# Editing a minibinder against ribosomal RNA small subunit methyltransferase D

The target is bacterial ribosomal RNA small subunit methyltransferase D.

Target sequence: MRIISGKFKGKRIIAPKSIKARPTTDFAKESLFNILEHKFDFQGADVLDLFAGTGNISYELISRGAAHVTAVDVSLASYKFINTFAHENEMNIKCIKADVFKFLKRQQNSYPLIFADPPYALKEISQLPNLIFDHNWLSSEGLLIIEHSQETSFKDHPRLIDHRKYSRVNFSFFE

Starting binder: DDELKYKIDFPDGTIVFIEINRKEKKIEILFQFPNGDDIYIEIQDKDGKIHIKIVIYPDPDAERNQ

Backbone model:
């Protein structure tokens, strides 16, 4: 996997096998950011990256001009890799080791952009948007993106504004 | 599985994670402090020798504005 655009374009992301996160395909990441470029100005933004995995989305956001990314993952392996990769490349990313659902129940600063890529088998995915909204994690005029499989649907959610499908990968957008 | 995982919450907001992997003969300890600084400690038996690694992750935002 490589960073597609921005300051770190072409930088390779070589994650250890101990990270058991589902890898995002180059096609899915490219498709996501082609859409995001039309919906959001990355320059200077604070971003929350939930279920960060290898940090692939976090690095892309920094490369495209985000000011800071807070990455959250339950895995110590992801925590170590993300913080090390960010430090080595002078990227303004802080990874927090936490269970995302417990993390979201704490009071924290709100974010103009939130990305979440939960494991597809996780049964709580359907509750994730409301958990984020109910605990005020999304700022006014903010954008939430959830990556999910076709087995998850948010079609009846009142804050859903867009849904895009690329092969087996789905992105649902919320305001 | 040969992994043991513990989480300790302190009253000041510090969270400590301890992960023990018996197969790899490794103990990992992570301190997450409320100011955003972290300390990571790894203790591992490699071929009969104890290796200790300590990494400090200062908050890059360094909310020095305290």
């Amino acid at each position: 996997m490589r960073i597609i655009s921005g300051k770190f374009k072409g930088k390779r992301i070589i994650a250890p096998k101990s990270i058991k996160a589902r890898p995002t395909t180059d096609f899915a990441k490219e498709s996501l950011f082609n859409i995001l470029e039309h919906k959001f100005d990355f320059q200077g933004a604070d971003v929350l990256d939930l279920f960060a995995g290898t940090g692939n989305i976090s690095y892309e956001l920094i490369s495209r001009g985000a000011a800071h990314v807070t990455a959250v993952d339950v895995s110590l392996a992801s925590y170590k890799f993300i913080n090390t990769f960010a430090h080595e490349n002078e990227m303004n990313i802080k990874c927090i080791k936490a269970d995302v659902f417990k993390f979201l129940k704490r009071q924290q600063n709100s974010y103009p952009l939130i990305f979440a890529d939960p494991p597809y088998a996780l049964k709580e995915i359907s509750q994730l948007p409301n958990l984020i909204f109910d605990h005020n994690w999304l700022s006014s005029e903010g954008l939430l993106i959830i990556e999910h499989s076709q087995e998850t649907s948010f079609k009846d959610h009142p804050r859903l504004i867009d849904h895009r499908k690329y092969s087996r990968v789905n992105f649902s957008f919320f305001e | 599985d040969d992994e043991l995982k513990y989480k300790i919450d302190f009253p000041d907001g510090t969270i400590v994670f301890i992960e023990i992997n018996r197969k790899e003969k490794k103990i990992e300890i992570l301190f997450q402090f409320p100011n955003g600084d972290d300390i990571y400690i790894e203790i591992q038996d490699k071929d009969g020798k104890i290796h200790i690694k300590i990494v400090i992750y200062p908050d890059p935002d360094a909310e020095r504005n305290q």

All structures and outcomes here are computed predictions, not experimental measurements.

## Glu28→Asp + Gln32→Glu

If you make Glu28→Asp + Gln32→Glu in this binder, predicted binding drops sharply. The starting design remains the reference, meaning the best design so far, on which each mutant is built.

On the binder's third strand, Glu28 rests against target Leu76 and forms a salt bridge with target Lys80. Gln32 lies against target Lys97 and hydrogen-bonds to its backbone. The mutant cannot be placed reliably. Asp has less reach and Glu loses the amide's hydrogen-bond donor, so either edit could be responsible.

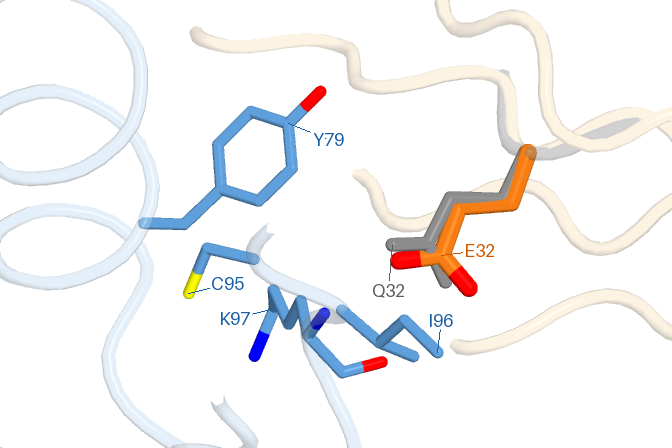
Gln32→Glu overlaid on the reference pose near target Tyr79, Ile96 and Lys97, with the old side chain gray, the new one orange and target residues blue. Throughout, dashed lines are the polar contacts of just the one model drawn; some don't hold up in repeat predictions, and the text doesn't count them.

## Leu30→Lys

As for Leu30→Lys, the binder is predicted to end up binding far worse. Leu30, also on strand 3, nestles among target Leu76, Tyr79 and Lys97. With lysine there, no convincing complex emerges, probably because it would bury a positive charge beside the target's own Lys97.

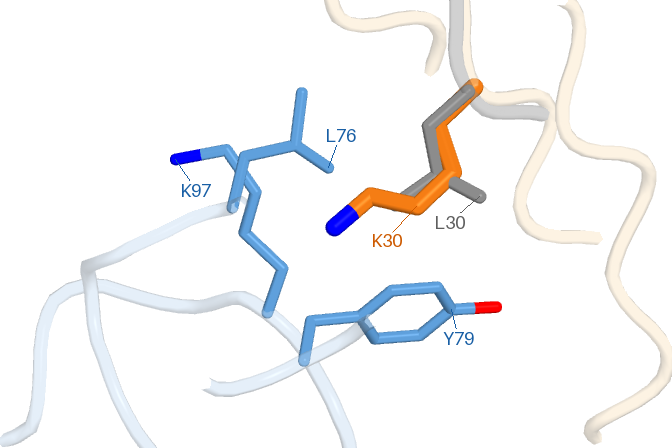
Leu30→Lys overlaid on the reference pose, with target Leu76, Tyr79 and Lys97.

## Leu30→Ile

For Leu30→Ile, the prediction is weaker binding than the reference. Isoleucine touches the same three target residues, and a few contacts even appear elsewhere, so the contacts don't explain the loss. Its branch next to the backbone may simply fit less well.

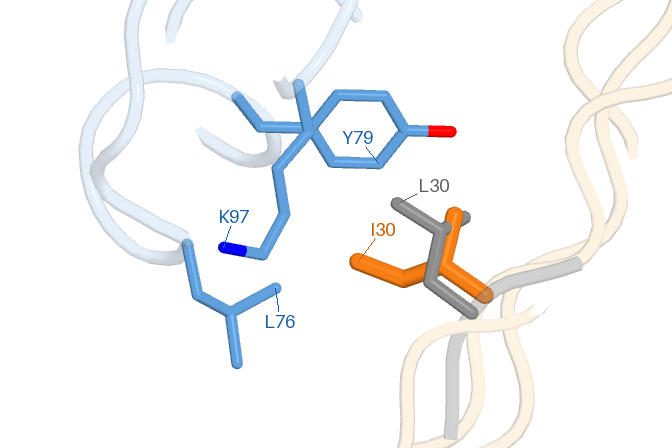
Leu30→Ile beside target Leu76, Tyr79 and Lys97.

## Asp61→Phe

With Asp61→Phe, the complex is predicted to form more readily, and this mutant becomes the reference.

Asp61 sits in a binder loop and only grazes target His68 and Asn92. Phenylalanine settles against both, along with target Val69, Ile93 and Lys94. Binder Pro60 also comes to rest on target Lys94, while binder Arg64 meets target His68 and pairs with target Asp46. The broad nonpolar ring likely anchors the loop on a surface that a small carboxylate makes little use of.

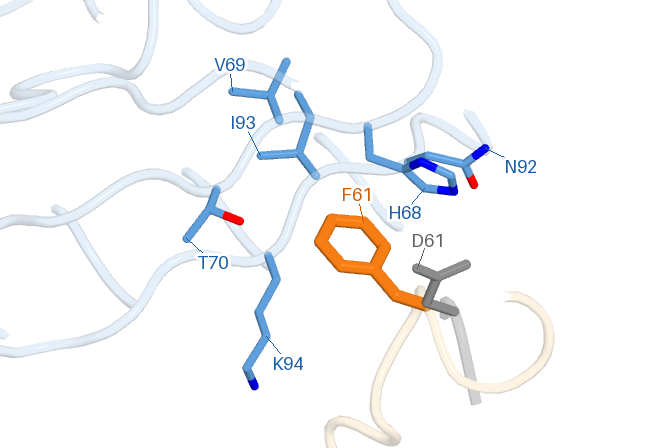
Asp61→Phe among target His68, Val69, Asn92, Ile93 and Lys94.

## Glu19→Arg

Against the target, the Glu19→Arg form is predicted to perform far worse than the reference. Glu19, on strand 2, touches target Leu76 and makes a salt bridge with target Lys97. The mutant has no dependable binding position, plausibly because reversing the charge turns that attraction into repulsion.

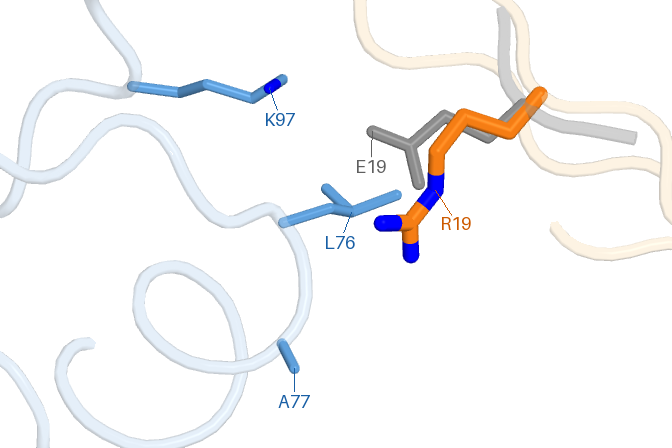
Glu19→Arg overlaid on the reference pose, with target Leu76, Ala77 and Lys97.

## Asp38→Gly

If you make Asp38→Gly, predicted binding stays about level, and the edit is not kept.

Asp38, on strand 4, leans on and hydrogen-bonds to target Tyr79, and pairs with target Lys94. Glycine bonds to that tyrosine through its backbone instead, and the binder shifts. Among other changes, binder Gln32 gains contact with target Ile96, binder Pro60 leaves target Lys94, and binder Lys7 approaches the like-charged target Lys102. Gains and losses may roughly cancel.

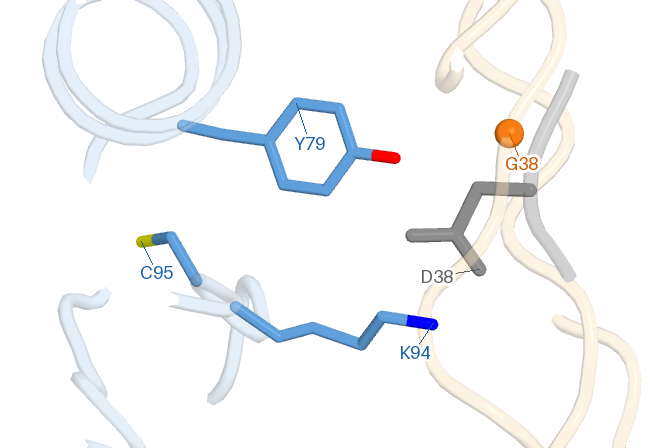
Asp38→Gly near target Tyr79, Lys94 and Cys95.

## Leu30→Ile with Phe61 present

As for Leu30→Ile on this reference, the binder again ends up with weaker predicted binding. Both side chains contact target Leu76, Tyr79 and Lys97, so the repeat suggests that shape matters here as well as hydrophobicity.

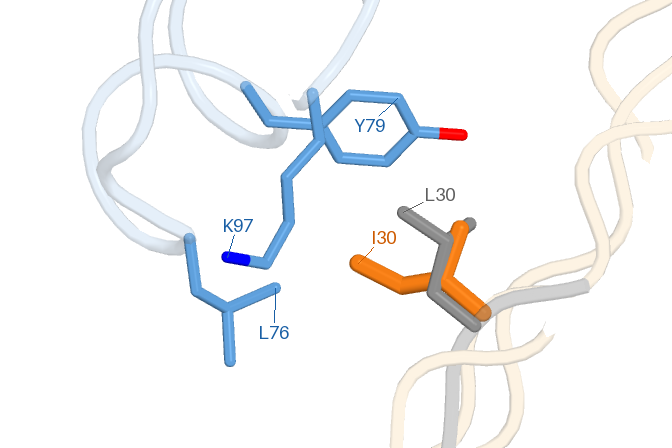
Leu30→Ile with target Leu76, Tyr79 and Lys97.

## Lys7→Glu

For Lys7→Glu, the prediction is improved binding, and the edit joins Phe61 in the reference.

Lys7, on strand 1, has no lasting contact with the target. Glutamate forms salt bridges with target Lys102 and Arg106, although binder Tyr57 loses a hydrogen bond to target Thr84. The gain could come from the new bridges or from removing a positive charge near a positive patch.

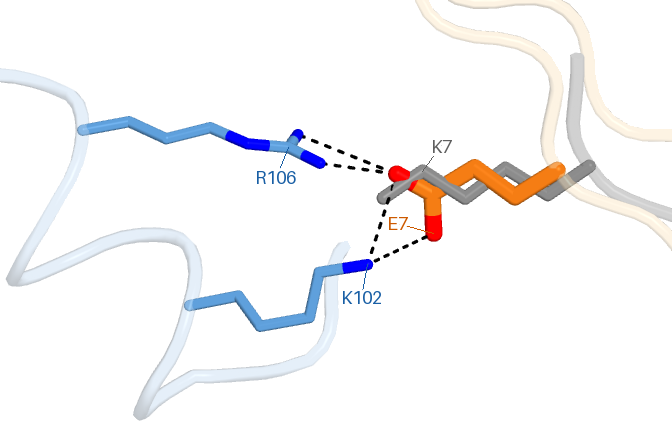
Lys7→Glu near target Lys102 and Arg106.

## Glu7→Val + Glu28→Arg

With Glu7→Val + Glu28→Arg, the complex is expected to form much less readily.

Val7 gives up both salt bridges. Arg28 still touches target Leu76 but cannot pair with target Lys80, which also loses its hydrogen bond to binder Tyr40 and now has binder Lys53 nearby. Unfavorable charge around that target lysine is a reasonable suspect, but this mutant doesn't separate the two edits.

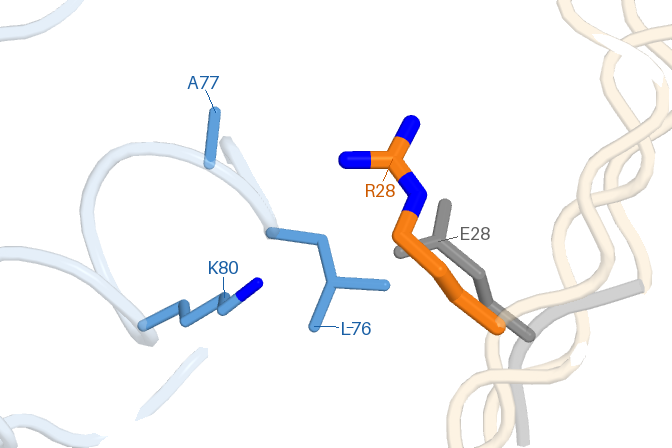
Glu28→Arg beside target Leu76, Ala77 and Lys80.

## Tyr40→Asp

Against the target, the Tyr40→Asp form is predicted to do worse than the reference. Tyr40, on strand 4, covers target Leu76 and Lys80 and hydrogen-bonds to the lysine. Aspartate hardly reaches that lysine, so a complementary charge apparently cannot replace the ring's length and packing.

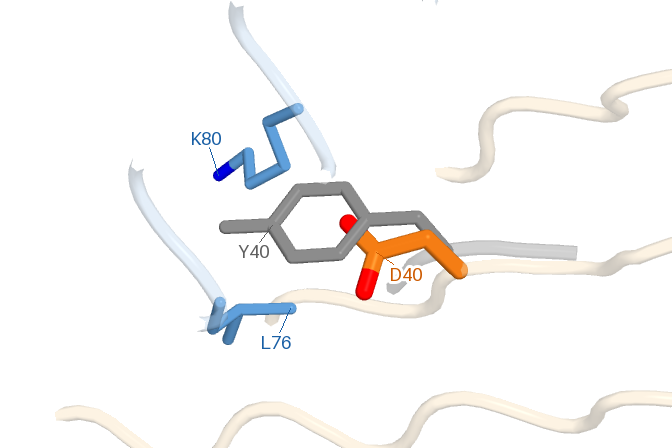
Tyr40→Asp with target Leu76 and Lys80.

## Glu7→Ala

If you make Glu7→Ala, predicted binding stays about the same, and the reference keeps Glu7. Alanine loses the bridges to target Lys102 and Arg106 at no clear cost. That suggests the earlier gain comes mostly from removing the binder's lysine. Exposed salt bridges often add little, since water already solvates both charges well.

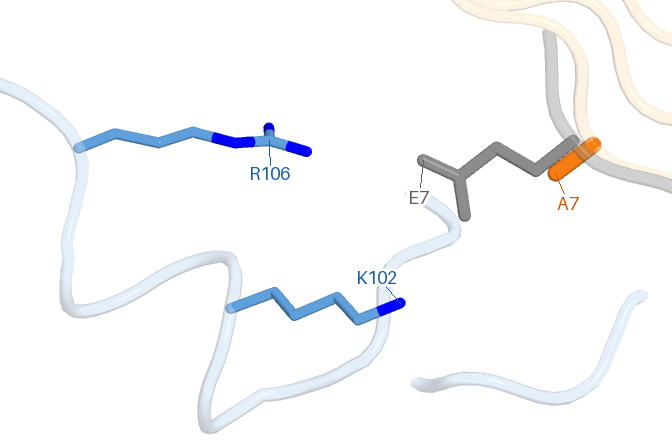
Glu7→Ala near target Lys102 and Arg106.

## Leu30→Lys with Glu7 and Phe61 present

As for Leu30→Lys on this reference, modelled binding again ends up far worse. Leucine fits against target Leu76, Tyr79 and Lys97, whereas the mutant has no trustworthy placement. The gains elsewhere seem unable to offset a charge in this patch.

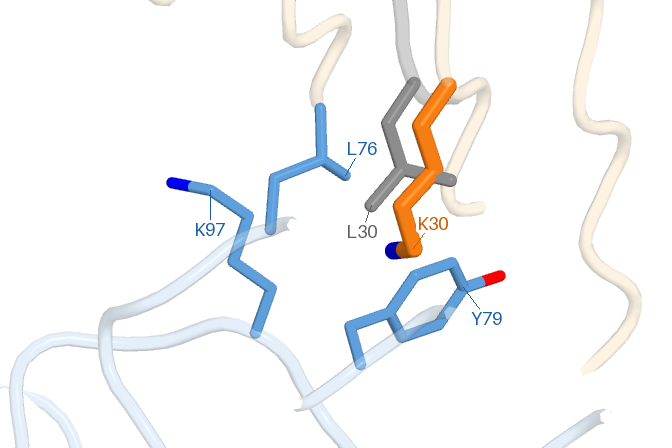
Leu30→Lys laid onto the reference pose beside target Leu76, Tyr79 and Lys97.

## Glu19→Asn

For Glu19→Asn, the prediction is weakened binding. The shorter, neutral asparagine loses the salt bridge to target Lys97 and only brushes target Leu76. Together with the arginine mutant, this suggests that position 19 benefits from both reach and negative charge.

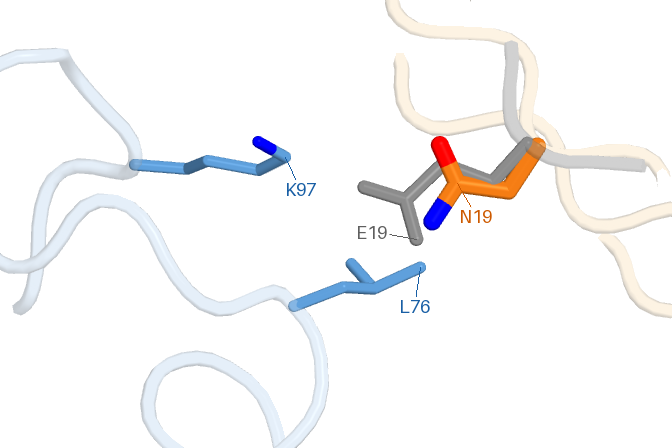
Glu19→Asn beside target Leu76 and Lys97.

## Pro60→Gly

With Pro60→Gly, the complex is predicted to form less readily. The loop proline's contact with target Lys94 disappears, and neighboring binder Phe61 loses target Ile93 and Lys94. Proline's rigidity probably holds the ring in place in a way that flexible glycine cannot.

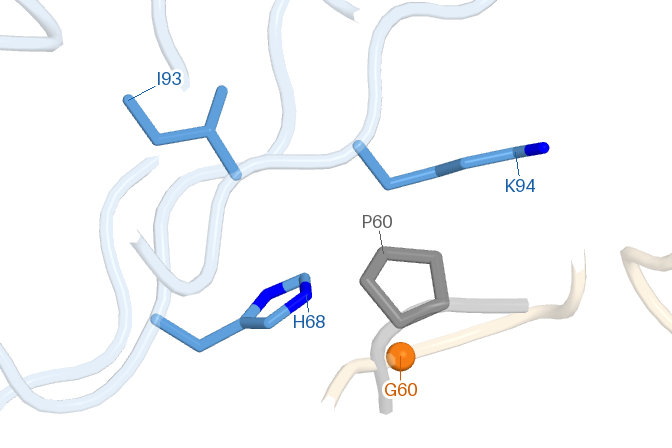
Pro60→Gly near target His68, Ile93 and Lys94.

## Asp38→Gln

Against the target, the Asp38→Gln form is computed to perform worse than the reference.

Glutamine keeps the contacts with target Tyr79 and adds hydrogen bonds to target Asn83 and the backbone of target Cys95. Meanwhile, target Lys94 trades its salt bridge with binder Asp38 for one with binder Asp59, and loses its hydrogen bond to the backbone of binder Gly36. That rearrangement may cost more than the new bonds return.

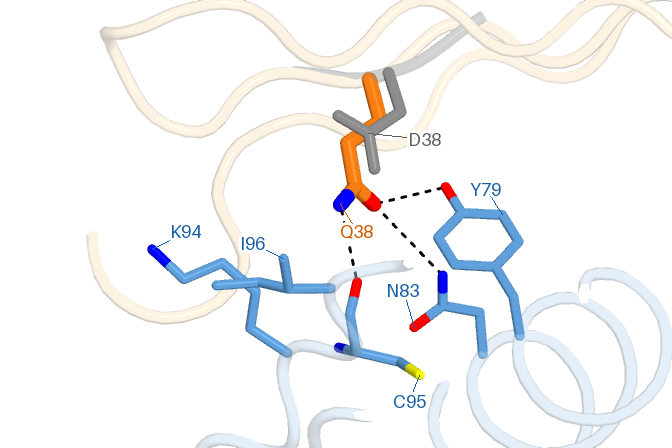
Asp38→Gln among target Tyr79, Asn83, Lys94 and Cys95.

## Asp38→Gly + Asp59→Asn

If you make Asp38→Gly + Asp59→Asn, predicted binding goes up, and both edits enter the reference.

Gly38 gives up the aspartate's bonds and only skims target Tyr79 and Lys94. In the loop, Asn59 lightly touches target Lys94, where Asp59 has no steady partner. Binder Gln32 gains contact with target Ile96. These contacts don't clearly explain the improvement. Asp38→Gly alone is neutral on an earlier reference and Asp59→Asn is untested alone, so the credit belongs to the pair.

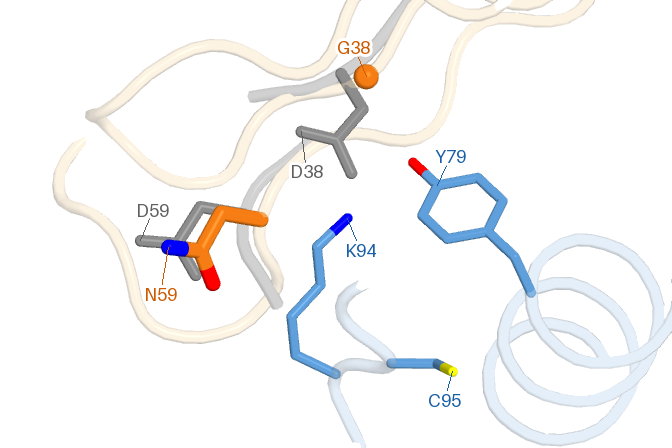
Asp38→Gly + Asp59→Asn near target Tyr79, Lys94 and Cys95.

## Phe17→Tyr + Glu28→Pro

As for Phe17→Tyr + Glu28→Pro, the binder is expected to end up binding worse, and neither edit is kept.

On strand 2, Tyr17 preserves phenylalanine's contact with target Lys97 and adds a hydrogen bond to its backbone. Pro28 still touches target Leu76 but loses the salt bridge to target Lys80. Proline also tends to disrupt strands, so it may mask a useful tyrosine, though neither edit is isolated.

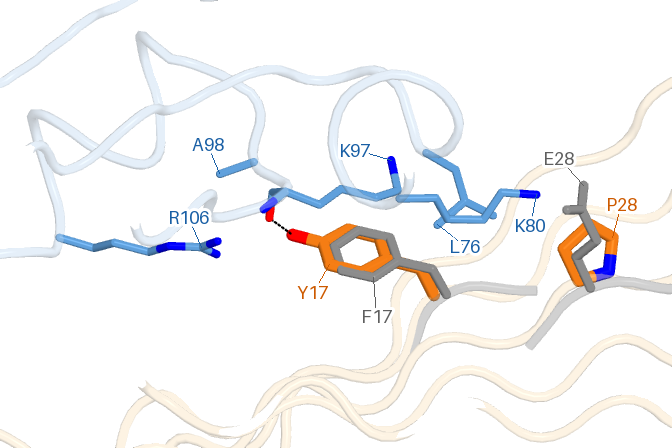
Phe17→Tyr + Glu28→Pro with target Leu76, Lys80 and Lys97.

## The resulting design

The best design carries Lys7→Glu + Asp38→Gly + Asp59→Asn + Asp61→Phe. It is predicted to bind far better than the start, with a confidently modelled interface.

Final binder: DDELKYEIDFPDGTIVFIEINRKEKKIEILFQFPNGDGIYIEIQDKDGKIHIKIVIYPNPFAERNQ

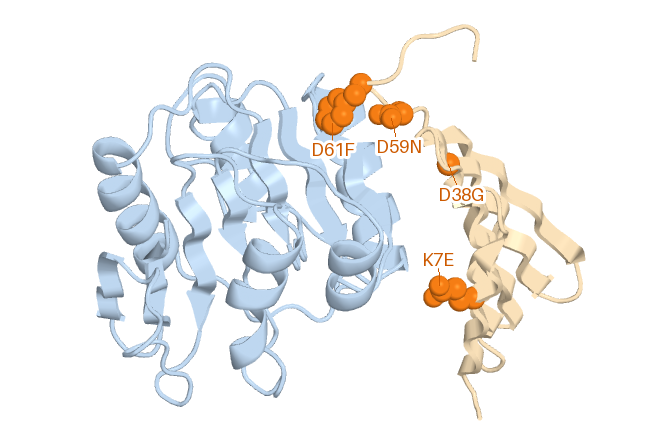
The final complex, with the target pale blue, the binder pale orange and side chains that differ from the start as orange spheres.

## What this target wants

The predictions favor a binder sheet that covers target Leu76 and Tyr79, with leucine at binder position 30 and tyrosine at 40. Around that patch they favor long acidic side chains, with binder Glu19 facing target Lys97 and, less certainly, binder Glu28 facing target Lys80. Binder Phe17, Gln32, Gly36 and Tyr57 also line the interface, though their individual contributions are untested.

In the binder's loop, the predictions favor a rigid Pro60 and an aromatic Phe61 against target His68 and Asn92 through Lys94. Gly38 and Asn59 are favored together, and position 7 does about equally well with glutamate or alanine.

They disfavor positive charge at binder positions 7, 19, 30 and probably 28, which fits this lysine-rich target surface. They also argue against isoleucine at 30, glutamine at 38, glycine at 60, and short polar replacements at 19 or 40.